# Fitting two helices to a reverse transcriptase zinc-binding domain-containing protein

How do you cover a greasy surface without stranding the polar groups scattered through it? That is the problem at this largely helical site, where leucines and valines lie among aromatic rings, histidines and lysines. The target is a reverse transcriptase zinc-binding domain-containing protein from Coluteocarpeae, possibly just one domain of it.

Target sequence: MRGRLATRDRLLSWGLNVPVNCLLCNAIPESANHLLTECVFSSEIWSRLFHHQIFTLPTLIDEIVLWCYSISGNSKLNTISMLLVHATVYFLWKERNARLHSSVAKTTDAIIKEIHLLIRAKLFGLDRSLLNQTRLATSSSSSSALSQQDSFLSNWFAYFQV

The binder is a 76-residue miniprotein that meets it with two helices.

Starting binder: DEEEDDKEDDEEKKRFKIVREFIFFMFMIMYFADNSDPGSSEDYKEDEKQMKKLFDEFMDDIADFEIYAEKKEDEQ

Predicted structure:
Amino acid sequence: MRGRLATRDRLLSWGLNVPVNCLLCNAIPESANHLLTECVFSSEIWSRLFHHQIFTLPTLIDEIVLWCYSISGNSKLNTISMLLVHATVYFLWKERNARLHSSVAKTTDAIIKEIHLLIRAKLFGLDRSLLNQTRLATSSSSSSALSQQDSFLSNWFAYFQV
Amino acid sequence: DEEEDDKEDDEEKKRFKIVREFIFFMFMIMYFADNSDPGSSEDYKEDEKQMKKLFDEFMDDIADFEIYAEKKEDEQ
Repeated sequence: MRGRLATRDRLLSWGLNVPVNCLLCNAIPESANHLLTECVFSSEIWSRLFHHQIFTLPTLIDEIVLWCYSISGNSKLNTISMLLVHATVYFLWKERNARLHSSVAKTTDAIIKEIHLLIRAKLFGLDRSLLNQTRLATSSSSSSALSQQDSFLSNWFAYFQV
Repeated sequence: DEEEDDKEDDEEKKRFKIVREFIFFMFMIMYFADNSDPGSSEDYKEDEKQMKKLFDEFMDDIADFEIYAEKKEDEQ
């Protein structure tokens, strides 16, 4: 980002030194929040990704990120939710940007499918890496019980896959 | 007791750092999207490339933190 997407240090300084409202229109932070969470398109994606009854999504986007740390005492569930939130914001930004600069538009189904594929690949890699660590630590002990009861993929299937 | 609390506090602090940077990142995304409407298609594609790099780094950081935390427990 050559001068348009400034470094984190510039953005942090801007956010710290400026009131809550945006310099350009005062409503941009609220408009961004509404576009990300109140739009029928975005709202459908959020509700389908976090469809399980244990999830109570906040309506403000900055609260969604903090909410990931307060879902439960299950750290794997919190981590999956963090990955999912990041992916959702990224794909919503990418789709909005693509619609601004081209005539191509993806459906909510297509975006959700892309997100699911990306997240499953990450969780599979996490589970494999953690299983390898356990096997090295125990040298000859069986570790299959860990993969059956409390893995990233098992939490994904229990709470996020239909 | 307190030793486990200190360890959990460090993990929680790292996760709050990620969350705070994500909020600023999202704020930046929306700001640049609004100001990039009359931009050239070349600027748009470079912005997408940089955003994907940042997104991949955030996803890797979240995943790597879980591997690191588990490794520290095993070494103890």

Every structure and every effect on binding described here comes from computation, not from experiment. All swaps are in the binder, and each mutant is built from and compared with the template, the best design so far. Swaps come in groups, so their individual effects remain inferences.

## What happens with proline in place of Glu48 and tyrosine in place of Glu70?

The predicted loss is large, and the starting design remains the template. These second-helix glutamates rest against target Trp93 and Leu130, respectively. The mutant cannot be placed reliably on the target, so its contacts are unknown. Proline lacks the backbone NH that a helix needs, making it a plausible culprit.

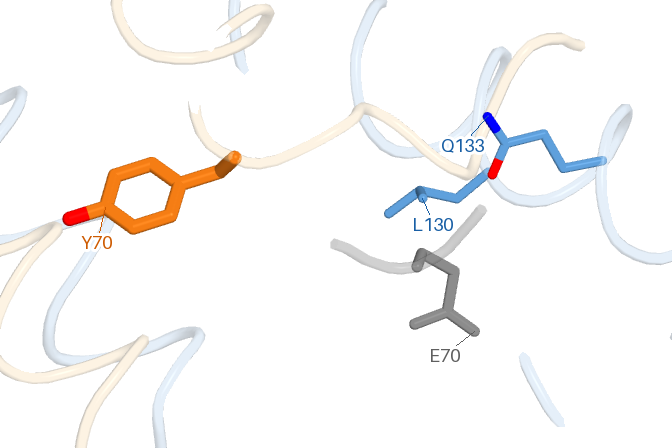
Tyrosine in place of Glu70 near target Leu130 and Gln133, overlaid on the earlier pose, with the old side chain gray, the new one orange and target residues blue. Throughout, dashed lines are the polar contacts of just the one model drawn; the text goes by what most predictions agree on, which may be fewer bonds.

## How do glutamine in place of Asp43, leucine in place of Lys52 and tryptophan in place of Glu70 fare?

This mutant is predicted to bind worse and is dropped. All three sites are in the second helix, where position 43 makes no lasting contact either way. Leu52 only grazes target Tyr90, which lysine lay against, and Trp70 only brushes target Leu130 and Thr134. The binder shifts, and its Ile67 leaves target Leu126. Extra hydrophobicity does not translate into packing here.

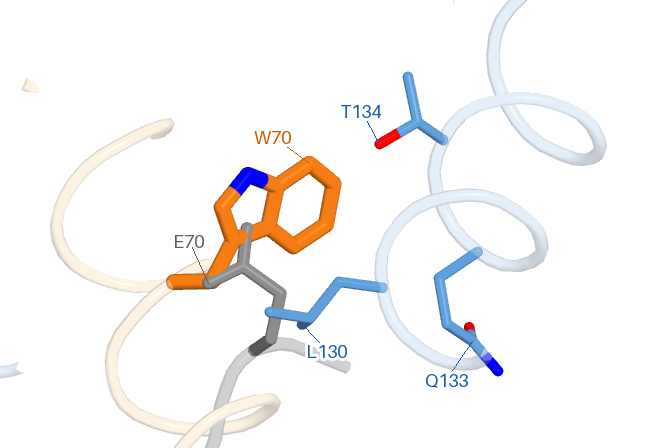
Tryptophan in place of Glu70, with target Leu130, Gln133 and Thr134.

## What about isoleucine in place of Phe24 and tyrosine in place of Phe27?

Predicted binding is about the same, so the template stays. Neither first-helix position does much at the interface: 24 has no steady partner, and 27 merely loses a glancing contact with target Pro29. The pose moves, separating binder Met26 from target Leu36 and binder Ile62 from target His86, at no evident cost.

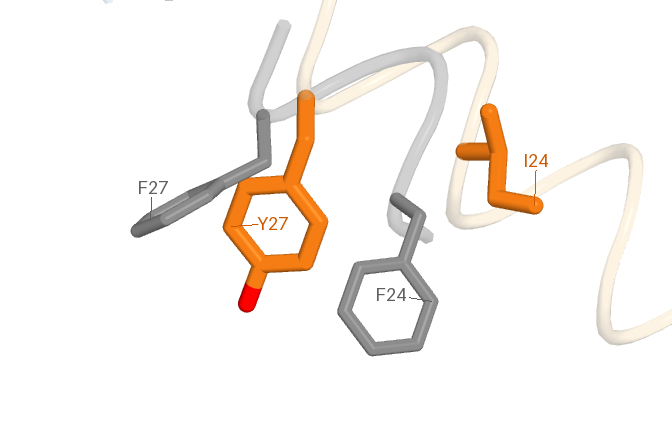
Tyrosine in place of Phe27 and isoleucine in place of Phe24, with the old binder overlaid on the new pose and no target residue near enough to draw.

## What comes of asparagine in place of Phe32 and methionine in place of Glu48?

The mutant ties in silico and is not kept. Position 32, in the first helix, has no steady contact before or after. Met48 holds on to target Trp93 and adds Lys94, as suits a flexible nonpolar chain. That may be offset as the binder shifts, its Arg15 and Met26 losing their packing against target Tyr69 and Leu36.

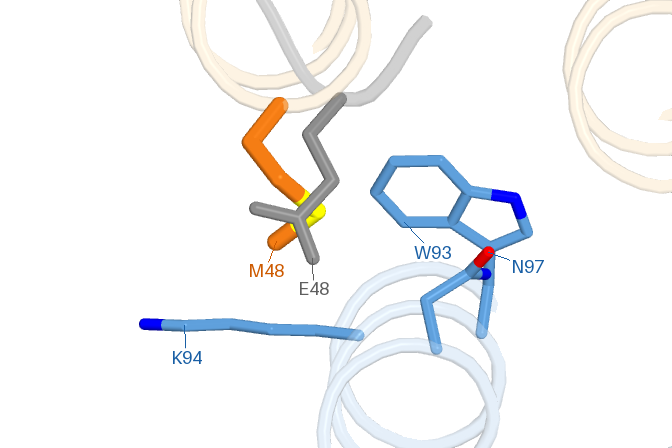
Methionine in place of Glu48, with target Trp93, Lys94 and Asn97.

## What do leucine in place of Phe16 and alanine in place of Asp34 do?

They bring a predicted gain, and this mutant becomes the template. Both lie in the first helix. Leu16 gives up a faint contact with target Tyr69. Asp34 only skimmed target Arg96, whereas Ala34 nestles against target Trp14, and binder Asp47 now meets target Trp93. Trading a poorly paired charge for a helix-friendly methyl group beside a ring may be what helps.

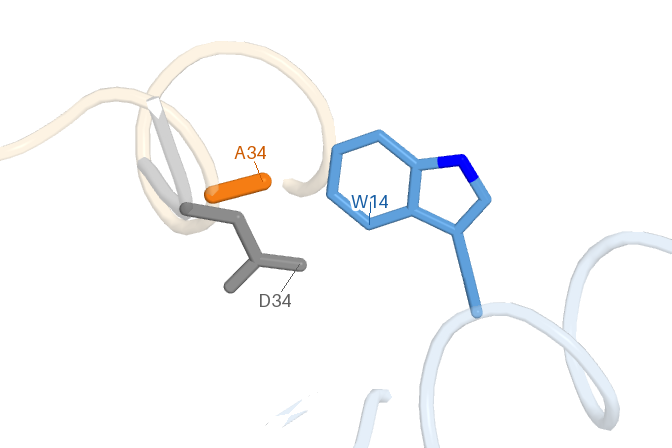
Alanine in place of Asp34 beside target Trp14, with the old binder overlaid on the new pose.

## How does the template respond to leucine in place of Phe25 and tyrosine in place of Phe58?

The pair is predicted to weaken binding and is set aside. Phe25, in the first helix, covers target Val89 and Tyr90, while the smaller leucine just reaches target His86. Tyr58, in the second helix, keeps phenylalanine's contact with that histidine. The binder moves, losing contacts with target Ala32 and Trp93. Reduced nonpolar coverage at 25 is one likely cost.

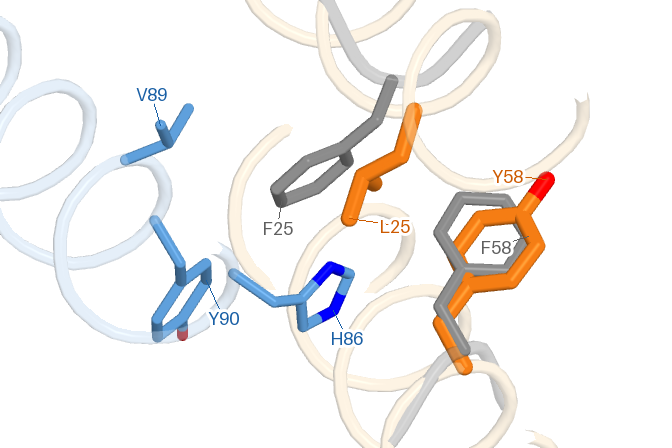
Leucine in place of Phe25 and tyrosine in place of Phe58, with target His86, Val89 and Tyr90.

## What follows from tryptophan in place of both Asp47 and Ala63?

The mutant is expected to be a much weaker binder and is discarded. In the template, these second-helix residues lie against target Trp93 and Leu126, respectively. No dependable pose emerges for the mutant. An indole may simply be too big where alanine's methyl group already reaches the target.

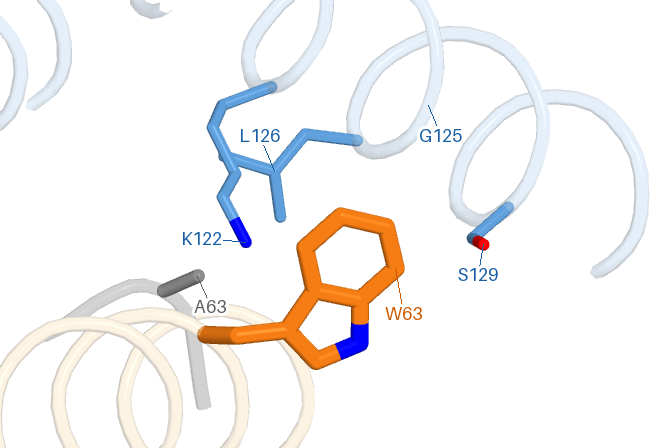
Tryptophan in place of Ala63, with target Lys122, Gly125, Leu126 and Ser129.

## What is the effect of tyrosine in place of Phe25 and leucine in place of Glu66?

The mutant badly underperforms in silico, leaving the template unchanged. Tyr25 abandons target Val89 and Tyr90 for Arg4. Glu66, in the second helix, hydrogen-bonds to target Thr79 and lies against Phe152. Leucine touches target Tyr69, Thr79 and Met82 but cannot make that bond. The binder shifts, and neighboring Ile67 and Glu70 lose target Leu126 and Leu130. Either swap could be responsible.

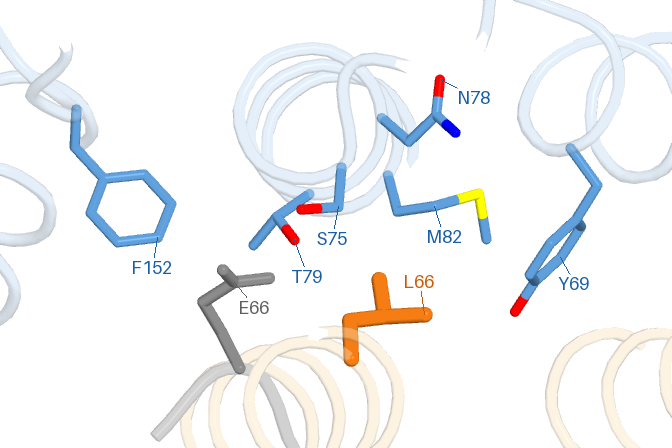
Leucine in place of Glu66, with target Tyr69, Thr79, Met82 and Phe152.

## How do phenylalanine in place of Met26 and valine in place of Ile62 work out?

This mutant is predicted to bind better and takes over as the template. In the first helix, Met26 touches target Leu36, Ile61 and Val89. Phenylalanine spreads across Ile61, Val65, Val85 and Val89, an aliphatic patch well suited to a nonpolar ring. Second-helix Val62 keeps target Leu83 but releases Met82 and His86. In the adjusted pose, binder Ile29, Met59 and Ile67 gain target Leu36, Lys122 and Ser129, so the benefit may come from the overall fit.

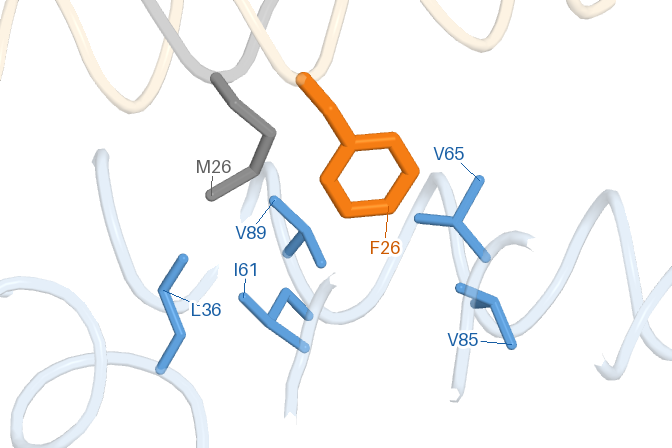
Phenylalanine in place of Met26, with target Leu36, Ile61, Val65, Val85 and Val89.

## What happens with tyrosine in place of Phe58 and isoleucine in place of Glu66?

There is a predicted loss, and neither swap is kept. Tyr58 still meets target His86. Ile66 preserves the packing against target Thr79, Leu126 and Phe152 but forfeits the hydrogen bond to Thr79, as leucine did. The shifted binder gains target Val89 and loses one contact with Trp93. The missing bond is a reasonable suspect, though Tyr58 also appeared in an earlier predicted loss.

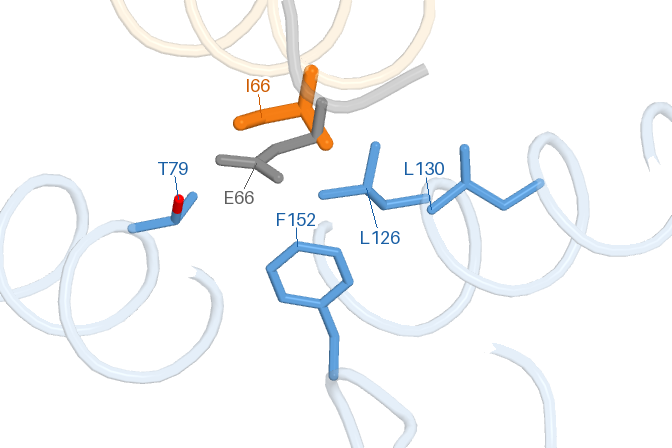
Isoleucine in place of Glu66, with target Thr79, Leu126, Leu130 and Phe152.

## What about phenylalanine in place of Val19, valine in place of Met51 and glycine in place of Phe58?

The mutant is expected to be a weaker binder, so the template stands. First-helix Phe19 adds target Val65 and Leu66 to Tyr69, and second-helix Val51 adds target Tyr90 to Trp93. Gly58, however, scarcely contacts target His86, and binder Met59 moves from target Lys122 to that histidine. Losing a ring and loosening the helix with glycine may outweigh the added contacts.

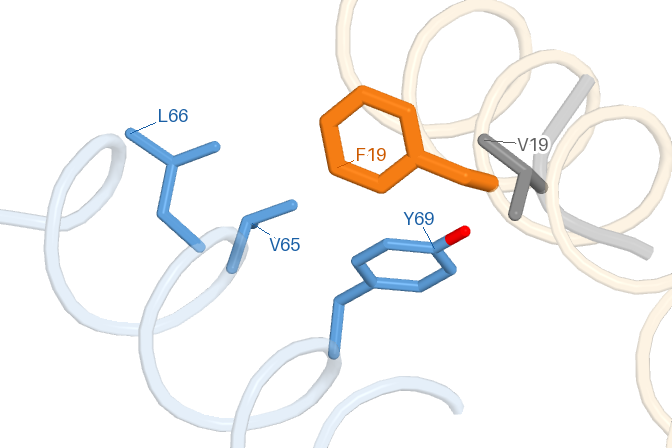
Phenylalanine in place of Val19, with target Val65, Leu66 and Tyr69.

## What comes of histidine in place of Phe55, valine in place of Ala63 and arginine in place of Glu73?

These second-helix swaps are predicted to strengthen binding, and all enter the template. His55 keeps phenylalanine's packing against target His86, Ala87 and Tyr90, gives up Leu118, and hydrogen-bonds to His86. A polar ring seems apt beside a target histidine. Val63 settles onto target Leu126, which alanine was by now only grazing, and binder Phe25 gains target Val89. Position 73 has no steady contact with either charge.

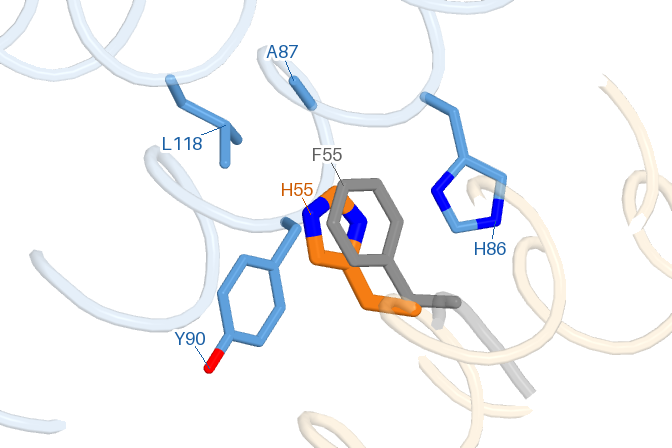
Histidine in place of Phe55, with target His86, Ala87, Tyr90 and Leu118.

## How do glutamine in place of Ala33, phenylalanine in place of His55 and glycine in place of Phe58 fare?

The mutant is predicted to bind far worse and is dropped. First-helix Gln33 exchanges a faint contact with target Trp93 for faint ones with Glu30, Leu35 and Arg96. Phe55 regains target Leu118 and hydrogen-bonds to His86 only through the backbone. Gly58 surrenders the packing against target Met82 and His86. The binder also slips off target Leu100 and, at position 63, Leu126. Removing the ring at 58 again looks costly.

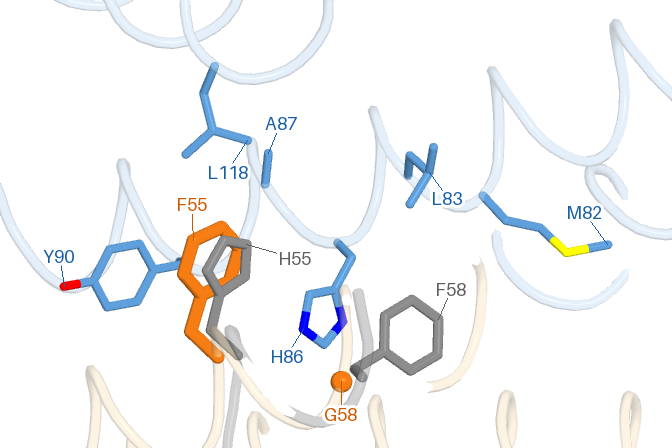
Phenylalanine in place of His55 and glycine in place of Phe58, with target Met82, His86, Ala87, Tyr90 and Leu118.

## What do proline in place of His55 and alanine in place of Val63 do?

They produce a large predicted loss and are not adopted. No trustworthy pose shows what becomes of the template's contacts with target His86, Ala87, Tyr90 and Leu126. Earlier templates tolerated Ala63, so suspicion falls on proline, which removes a hydrogen-bonding ring and probably distorts the helix.

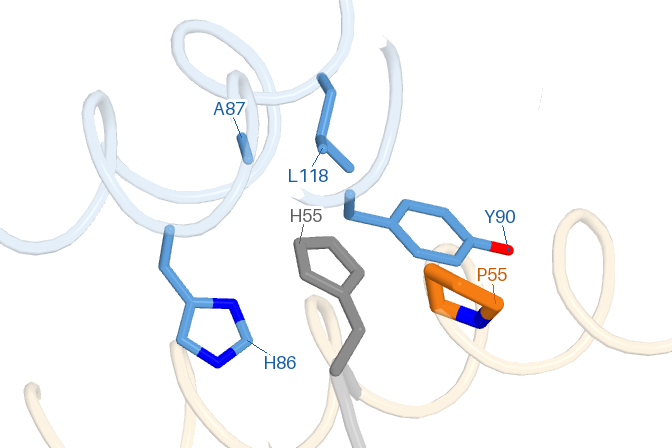
Proline in place of His55, overlaid on the earlier pose, with target His86, Ala87, Tyr90 and Leu118.

## What follows from lysine in place of Glu12, valine in place of Arg15 and glutamine in place of Ala33?

The trio is predicted to weaken binding sharply, and the template stays. These first-helix positions have little contact: 12 has no steady partner, Val15 newly brushes target Tyr69, and Gln33 grazes target Arg96 instead of Trp93. As the pose shifts, binder Pro38 leaves target Leu100 and binder Phe58 leaves target Met82. Both Gln33 mutants lose Leu100, hinting at crowding, but the contacts do not explain so large an effect.

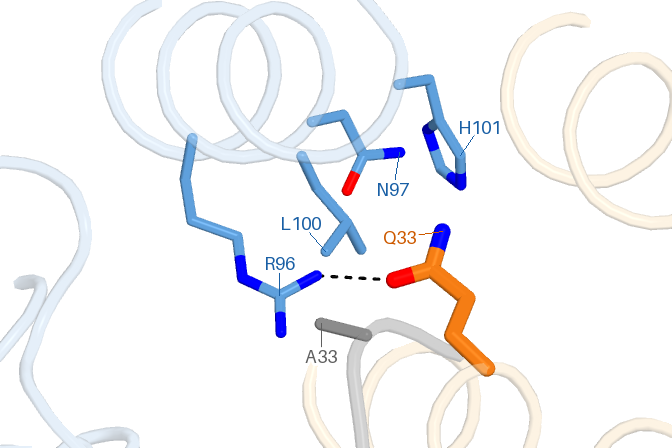
Glutamine in place of Ala33, with target Arg96, Asn97, Leu100 and His101 and the old binder overlaid on the new pose.

## What is the effect of valine in place of Leu54 and leucine in place of Phe58?

The mutant underperforms by a wide margin in silico and is set aside. Second-helix position 54 only skims target His86 with either residue. Leu58 keeps His86 but loses target Met82, while binder Met59 moves against that histidine. Leucine may be a poor substitute for the flat ring, and valine's lower helix propensity could add to the cost.

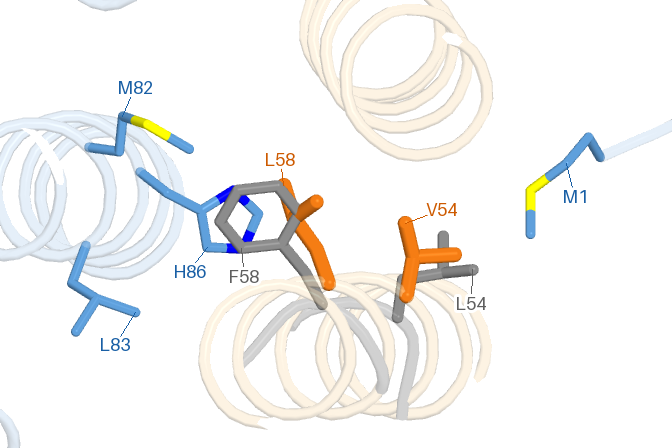
Leucine in place of Phe58 and valine in place of Leu54, with target Met82, Leu83 and His86.

## How do leucine in place of Ile29, glutamine in place of Ser40 and histidine in place of Glu66 work out?

No clear change in binding is predicted, so the template stands. Leu29 retains target Val89 and Trp93, adding a backbone hydrogen bond to the latter. Loop position 40 still just brushes target His101. His66 keeps the hydrogen bond to target Thr79 and the contact with Phe152, trading Leu126 for Ser75 and Lys76. The shifted binder gains a hydrogen bond to target Ser75 but loses Ser129 and Gln133. Alongside the leucine and isoleucine mutants, this suggests that hydrogen bonding matters more than charge at 66.

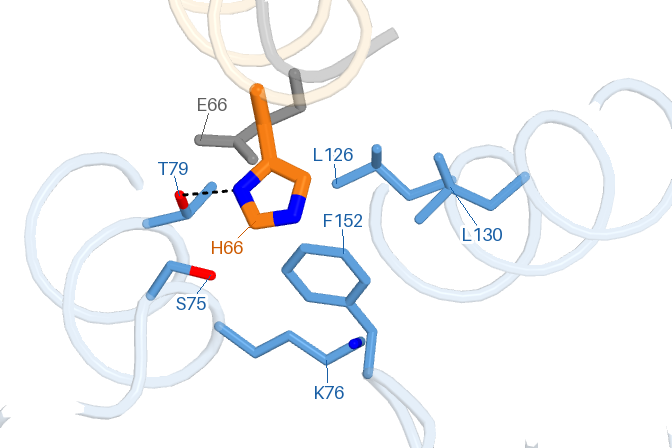
Histidine in place of Glu66, with target Ser75, Lys76, Thr79, Leu126 and Phe152.

## What happens with isoleucine in place of Phe26 and leucine in place of Pro38?

Predicted binding holds roughly level, and the swaps are not carried forward. Phe26 packs against target Ile61 in this template, whereas Ile26 meets Val89. In the loop, Leu38 barely keeps proline's contact with target Leu100. Binder Met30 takes over target Ile61 as the pose adjusts, and binder Phe25 loses target Val89. This patch apparently accepts more than one nonpolar arrangement.

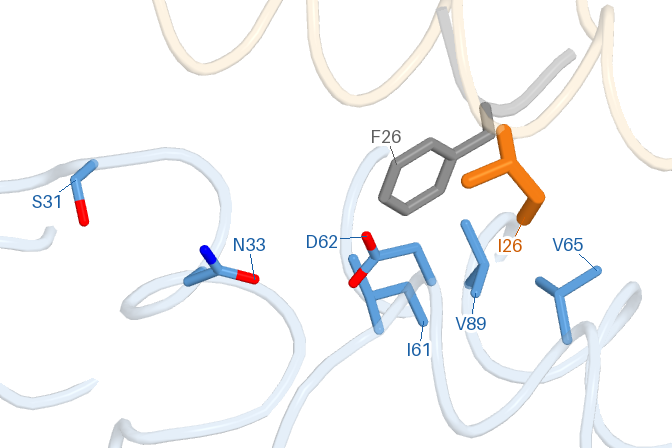
Isoleucine in place of Phe26, with target Ile61, Val65 and Val89.

## Which design comes out on top?

The best design carries Leu16, Phe26, Ala34, His55, Val62, Val63 and Arg73. It is predicted to bind far better than the starting design, with a confidently modelled interface.

Final binder: DEEEDDKEDDEEKKRLKIVREFIFFFFMIMYFAANSDPGSSEDYKEDEKQMKKLHDEFMDDVVDFEIYAEKKRDEQ

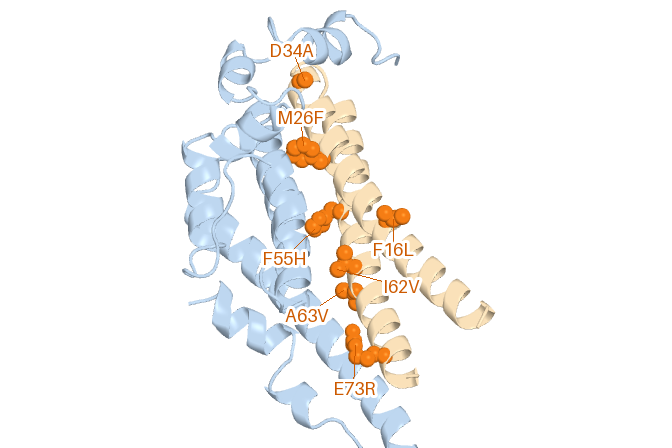
The final complex, with the target pale blue, the binder pale orange and side chains that differ from the start as orange spheres.

## What does this target want from a binder?

The predictions favor a nonpolar first helix, with Val19, Phe22, Phe25, Phe26, Ile29 and Met30 covering the target patch formed by Ala32, Ile61, Val65, Tyr69, Val85, Val89 and Trp93. Positions 26 and 29 appear to accept other hydrophobic side chains, while both mutants that replace Phe25 show predicted losses.

On the second helix, they favor rings around target His86: a hydrogen-bonding histidine at 55 and phenylalanine at 58, where every replacement accompanies a predicted loss. Compact valines at 62 and 63 suit target Leu83 and Leu126. Position 66 seems to need a hydrogen-bonding partner for target Thr79, either glutamate or histidine, and binder Asp60 supplies a salt bridge to target Lys122.

The predictions argue against proline within the second helix, large aromatics at 63 or 70, aliphatic residues at 66 and glutamine at 33, although none of these swaps is tested alone.